# Designing a nanobody against a LexA-type protein

The target is a LexA repressor DNA-binding domain-containing protein.

Target sequence: MKNNNPRPVAQRCEVFQNVFDILLFAGHATKPFTSHDIQECVMDASINTIQNYLADLKERGYIEKDSNRTYVATQFTKDLLNVEGKIKP

Starting nanobody, numbered sequentially along the chain: QVQLQESGGGLVQAGGSLRLSCAASGSLAFLVTMGWYRQAPGKQRELLASIRRNGNTNYADSVKDRFTISRDNAKNTVYLQINSLKPEDTAVYYCNSYNEFFDDEKFQYWGQGTQVTVSS

Co-folded model of the target and the binder:
Amino acid sequence: MKNNNPRPVAQRCEVFQNVFDILLFAGHATKPFTSHDIQECVMDASINTIQNYLADLKERGYIEKDSNRTYVATQFTKDLLNVEGKIKP
Amino acid sequence: QVQLQESGGGLVQAGGSLRLSCAASGSLAFLVTMGWYRQAPGKQRELLASIRRNGNTNYADSVKDRFTISRDNAKNTVYLQINSLKPEDTAVYYCNSYNEFFDDEKFQYWGQGTQVTVSS
Repeated sequence: MKNNNPRPVAQRCEVFQNVFDILLFAGHATKPFTSHDIQECVMDASINTIQNYLADLKERGYIEKDSNRTYVATQFTKDLLNVEGKIKP
Repeated sequence: QVQLQESGGGLVQAGGSLRLSCAASGSLAFLVTMGWYRQAPGKQRELLASIRRNGNTNYADSVKDRFTISRDNAKNTVYLQINSLKPEDTAVYYCNSYNEFFDDEKFQYWGQGTQVTVSS
């Protein structure tokens, strides 16, 4: 039977949405943020879950540590989010 | 990106009560702090109460004894209970949302307003 996908499409889309929402927040933020700020501002998830998201985003260069507990978006992330979005023929 | 829709206004006699509602839709990152303002004719818009997603509230001194703000995060709805109404409470009441981590000038959103009229 079909079972070679260990995670349903809906769950994969939810994880993507969570990650994207963190990036959207980080790129627009004008001050450093913590995992508790993400819990308050972005999603209703455990701090441990949020910390795993942030660790992954940091490892991949989307956010970086500002201090022991705080993060900022990297310039790559800010540039990515500031795309004009024109579609050319 | 964010839509806010107020309801619950109307005509009420002095001493009465109303419950205002603000239904919100859009990205949760823009709905972190929600609040209620009012503007009477010829006056500046004034903050009455605000509530963060975590439930922390803030009230203007002029209304803290009579007004109560609350929110239902599952419905993305914020409420303002306004009690012991006085004629000077007559105004258009506006719902607002913002995120204090964002640029206030670009990412503050407002509803259309709901009229509250208090007769003596």

All structures and changes in binding here are computed predictions, not measurements.

## CDR1 and CDR2 around target E40 and C41

The first mutant carries V32G in CDR1. If it goes ahead, the starting design is predicted to be outperformed as a binder. With V32 the nanobody has no reliable placement on the target, whereas with G32 it settles with this residue just brushing target E40 and C41. Glycine has no side chain to offer, so the gain probably comes from making room or freeing the backbone. This mutant becomes the incumbent, the best design so far, on which the next is built.

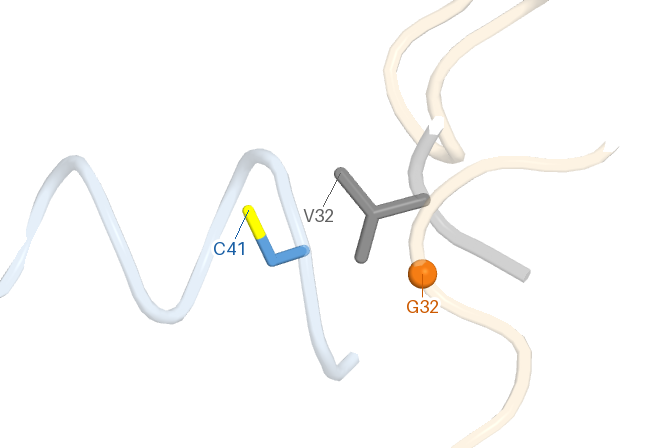
V32G beside target C41, with the old side chain in gray, the new residue in orange and the target in blue. Each close-up shows one of several predicted models, with close polar atoms joined by dashes; the text counts only contacts that most of the models share.

If R52T were made in CDR2, binding would probably be severely compromised. Binder R52 forms a salt bridge with target E40, and with the short, neutral threonine the model no longer finds a convincing complex. At this stage the charge pair seems to help hold the nanobody in place, and R52 stays.

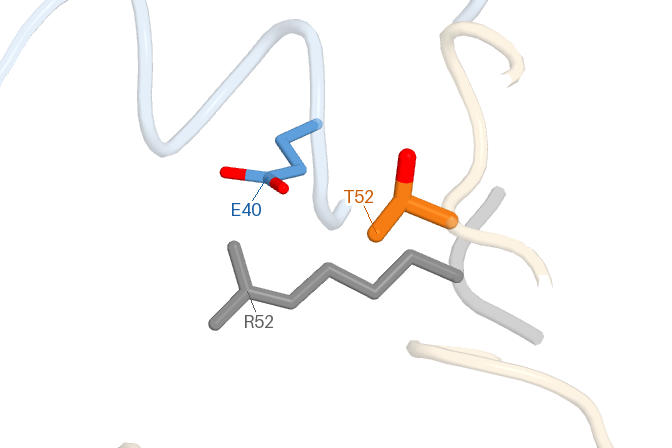
R52T beside target E40.

For this binder, the combination of L28P, R52T and E100P is predicted to help binding. In CDR1, L28 only grazes target D21, C41 and V42, while P28 rests against D21. T52 trades the salt bridge for packing against target E40. In CDR3, E100 skims target K31 and C41, while P100 sits against C41. Elsewhere, binder N54 reaches target Q39, binder D103 hydrogen-bonds to target T30, and binder N73 lets go of target D44.

A substitution that is damaging alone can thus belong to a better design. The prolines may compensate by stiffening their loops, though neither can be credited separately. All three substitutions are carried forward.

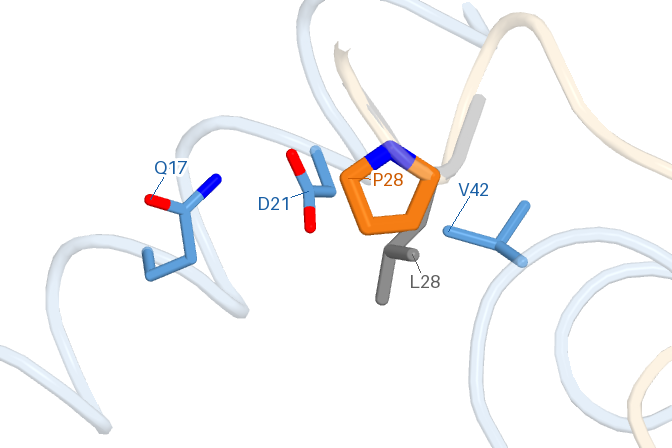
L28P with target Q17, D21 and V42.

Adding A29L, F30I and T52Y to the binder should make binding much weaker. Binder A29 nestles against D21, L24 and F25 on a target helix, but the larger leucine keeps only L24. I30 loses the contact that F30 makes with target H28, while Y52 still lies against target E40. Binder R53 also parts from target M43, and binder D103 from target T30. Extra bulk may displace the loops, but the blame cannot be assigned to one position. The incumbent stands.

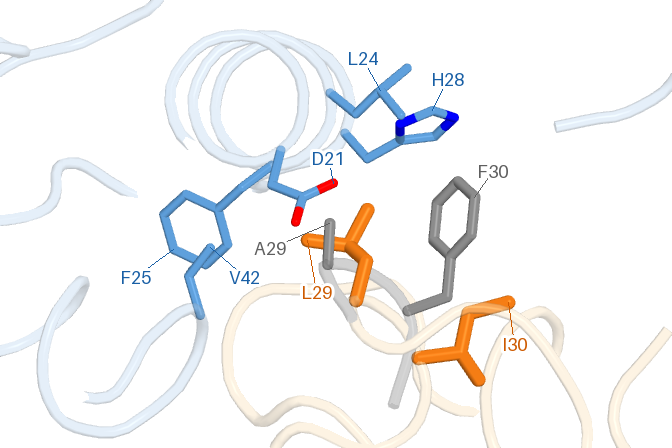
A29L and F30I with target D21, L24, F25, H28 and V42.

## CDR3 and the target loop around T30

The binder with D104P is a stronger predicted hit than the incumbent. Neither aspartate nor proline holds a lasting contact with the target here, and neighboring D103 loses its hydrogen bond and packing with target T30, so the contacts do not explain the gain. Proline restricts the backbone and might favor a useful shape of CDR3. D104P is kept.

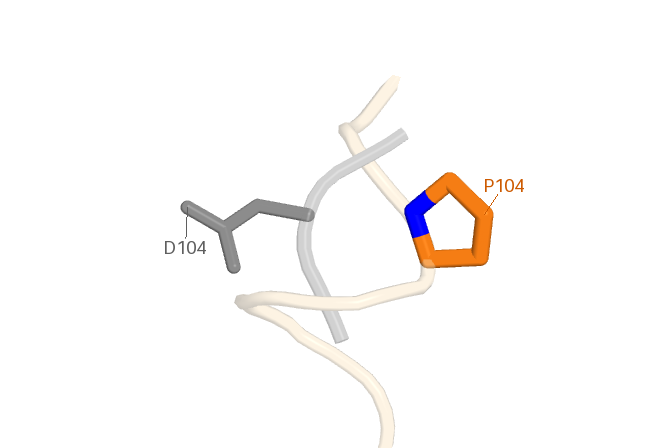
D104P, with no target residue near enough to be drawn.

The mutant with P28F, T52N and F101Y, modelled in complex with the target, is seemingly a weaker binder. Binder F101 lies among target F25, A29, K31, F33, D37 and C41, with its backbone hydrogen-bonded to target T30. Y101 preserves all this and adds a hydrogen bond to target D37, and N52 adds one to target E40. F28, however, only brushes target D21, C41 and V42, where proline sits against D21.

New hydrogen bonds need not pay off, since polar groups must shed water to form them. That cost or the looser fit at position 28 could be responsible. None of the three is kept.

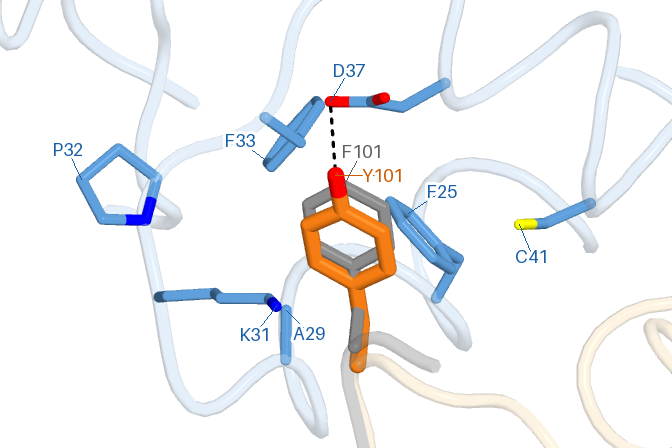
F101Y among target F25, A29, K31, P32, F33, D37 and C41.

If F101L goes ahead, the incumbent is expected to remain the better binder. Leucine retains the backbone hydrogen bonds to target T30 and still touches target F25, K31 and D37, but it loses target A29, F33 and C41. Binder N99 picks up a contact with C41, evidently too little to compensate. The broad aromatic ring appears to fill this site better than a smaller, branched side chain, so F101 stays.

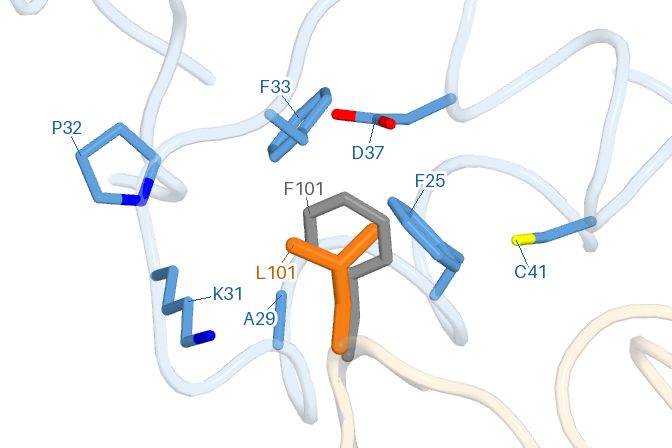
F101L among target F25, A29, K31, P32, F33, D37 and C41.

## CDR1 and its neighbors along the target helices

If T33I were made in CDR1, binding would probably be improved. Neither residue is in steady contact with the target in this comparison, and the one new contact is between binder N99 and target C41. The effect may be indirect: isoleucine keeps threonine's branched shape but is larger and nonpolar, which could firm up the packing between the binder's loops. T33I joins the incumbent.

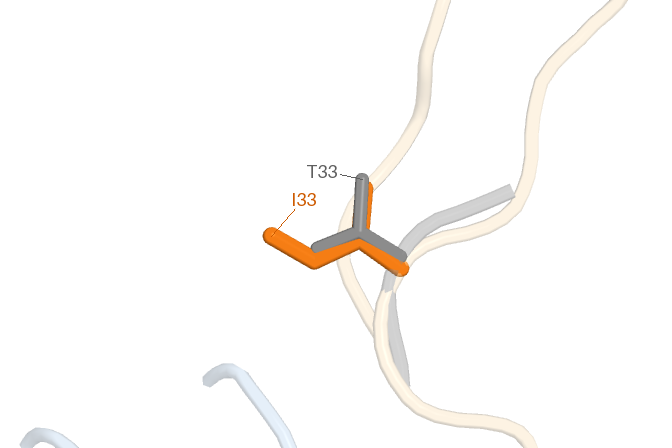
T33I, with no target residue close enough to show.

For this binder, making P28L, G32R and N54D together is predicted to hinder binding greatly. In the incumbent, P28 rests on target D21, G32 grazes target C41, and N54 lies against target Q39, E40 and D44. The mutant cannot be placed with any certainty. Arginine may crowd the space beside C41, and aspartate would bring a negative charge to an acidic patch. Both causes are plausible, neither is isolated, and the mutant is dropped.

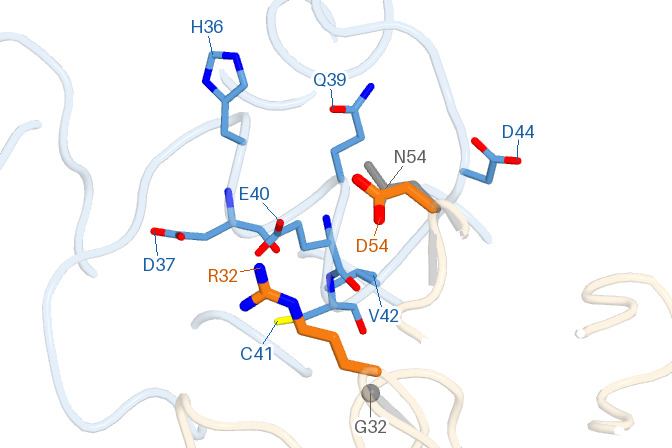
N54D and G32R, laid onto the earlier design's pose, near target residues including Q39, E40, C41 and D44.

Adding P28Y, F30D and F101K should make binding far weaker. Y28 lies against target L24 and H28, the residues that F30 covers in the incumbent, while D30 sits near the like charge of target D21. K101 keeps the backbone bonds to target T30 and gains a salt bridge with target D37 and a hydrogen bond to the backbone of target P32, but gives up target A29, F33 and C41.

Binder L31 and G32 also gain contacts, and binder N54 loses target E40. Charge repulsion and lost aromatic packing probably outweigh the additions. The incumbent is unchanged.

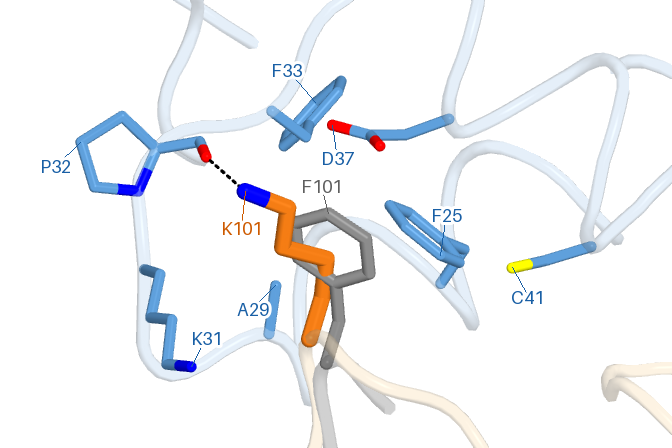
F101K among target F25, A29, K31, P32, F33, D37 and C41.

The binder with F30I alone is computed to be a comparable hit to the incumbent. Isoleucine keeps the contact with target L24 and loses that with H28, while binder R53 gains one with target E40. The ring therefore seems dispensable. This hints that A29L or T52Y drove the loss when they accompanied F30I, although the background has since changed. With nothing gained, F30 stays.

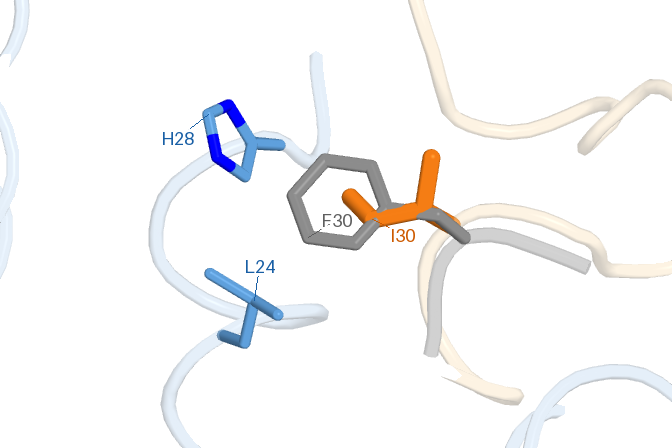
F30I beside target L24 and H28.

The P28E mutant, modelled with the target, is seemingly no different as a binder. Proline's contact with target D21 disappears and glutamate finds no lasting partner, while binder R53 again meets target E40. Position 28 appears tolerant in this background, perhaps because a flexible side chain can turn toward water and avoid D21. P28 is retained.

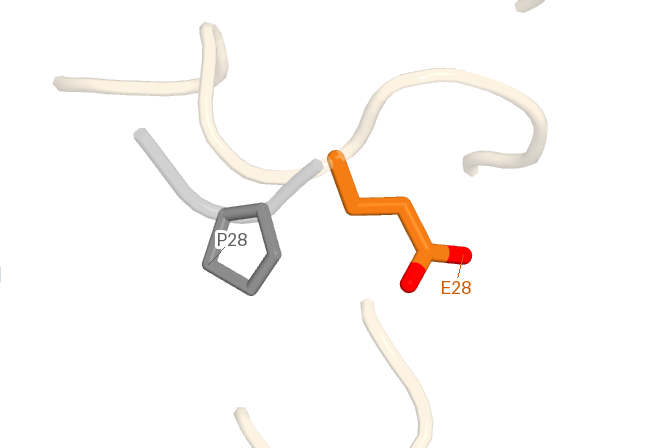
P28E, with the old binder laid onto the new pose and no target residue near enough to be drawn.

## The CDR loops around target C41

If Y98G goes ahead in CDR3, the incumbent is predicted to be outperformed. Neither residue touches the target consistently. Binder R53 gains packing against target E40 and binder N99 leaves target C41, but the same R53 contact arises in the two neutral mutants, so the contacts offer no clear explanation. Removing a large ring may let the loops settle differently. Y98G is carried forward.

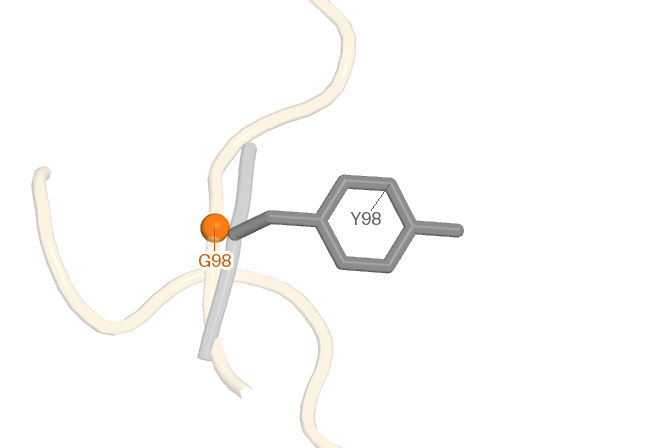
Y98G, with no target residue within drawing range.

If F101E were made, binding would probably be badly compromised. Glutamate keeps the backbone bonds to target T30 and forms a salt bridge with target K31, but it loses target F33 and C41 and brings its charge close to target D37. Both lysine and glutamate find a charged partner here, yet both appear in much poorer designs. Together with the leucine result, this suggests that the site mainly rewards a large nonpolar surface. F101 remains.

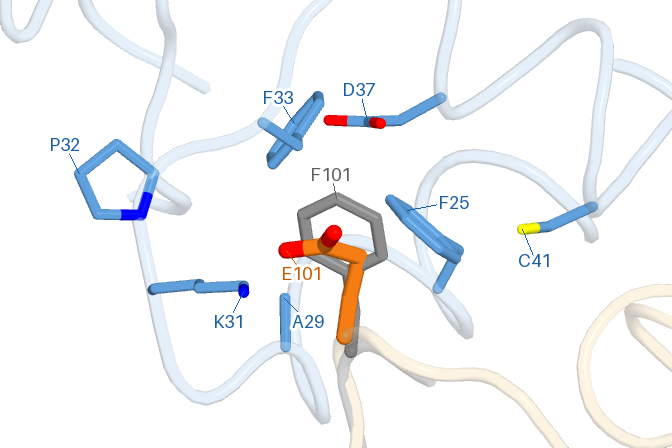
F101E among target F25, A29, K31, P32, F33, D37 and C41.

For this binder, the set F30N, N56W and P100V is expected to hinder binding sharply. In the incumbent, F30 leans on target H28, N56 just reaches target E40, and P100 sits against target C41. The mutant has no dependable bound arrangement, so there are no new contacts to interpret. Lost nonpolar surface, tryptophan's bulk or a less rigid CDR3 could each contribute. The set is discarded.

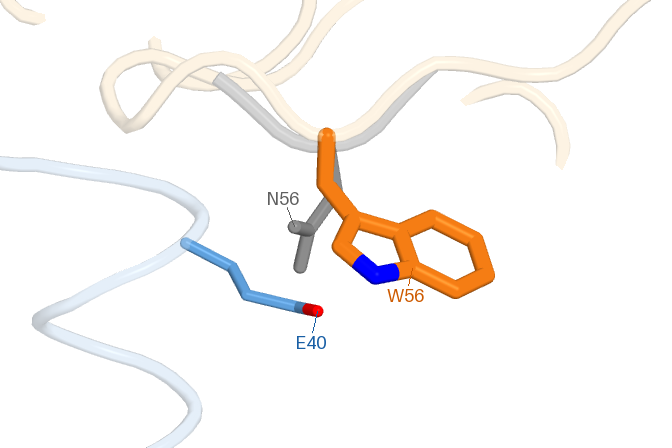
N56W, laid onto the earlier design's pose, beside target E40.

Adding G32V, which restores the starting residue, should make binding much weaker. Valine presses against target C41, which glycine only grazes. In CDR2, however, T52 and R53 lose their packing against target E40, and R53 loses its backbone hydrogen bond to that residue. A new salt bridge from R53 to target D44 and a hydrogen bond from binder N54 to E40 do not make up for this. Valine seems to act as a wedge that shifts CDR2, so G32 stays.

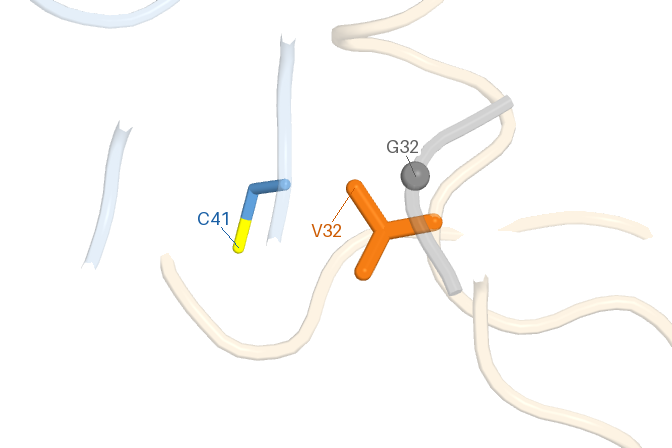
G32V beside target C41.

## The whole interface

The best design overall carries L28P, V32G, T33I, R52T, Y98G, E100P and D104P. It is predicted to bind far better than the start, and its interface is modelled with confidence.

Final sequence: QVQLQESGGGLVQAGGSLRLSCAASGSPAFLGIMGWYRQAPGKQRELLASITRNGNTNYADSVKDRFTISRDNAKNTVYLQINSLKPEDTAVYYCNSGNPFFDPEKFQYWGQGTQVTVSS

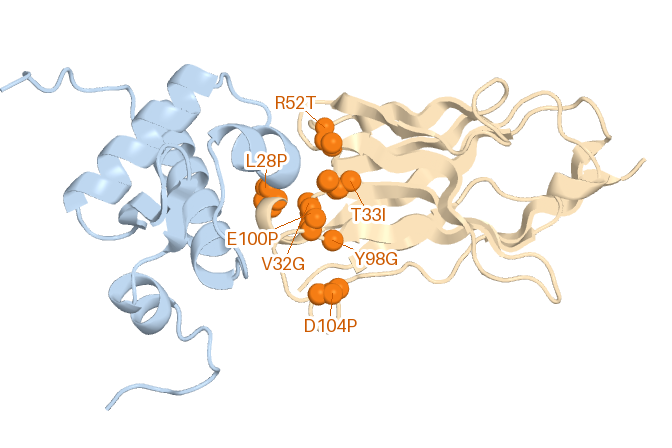
The final complex, with the target in pale blue, the binder in pale orange and the side chains that differ from the start as orange spheres.

The predictions favor phenylalanine at binder position 101, with its ring among target F25, A29, K31, F33, D37 and C41 and its backbone bonded to target T30. Binder F102 and F107 extend the aromatic surface over target F25 and H28. Around target C41, they favor glycine at binder position 32, with nonpolar P100 and I33 both touching the cysteine in the final model. In CDR2, T52 lies against target E40, R53 bonds to its backbone and runs along target E40 to M43, and neutral N54 hydrogen-bonds to target Q39.

In CDR1, the small binder A29 fits against target F25, while positions 28 and 30 tolerate some change. G98 and P104 are favored without steady target contact, probably for the shape they give CDR3.

The clearest things to avoid are a smaller or acidic side chain at 101, valine at 32, and removing R52 without the accompanying prolines. Bulk at 29, 52 or 56, lysine at 101 and acids at 30 or 54 are suspect only from combined substitutions. Overall, the predictions favor aromatic packing and closely fitting loops over extra salt bridges and hydrogen bonds gained at their expense.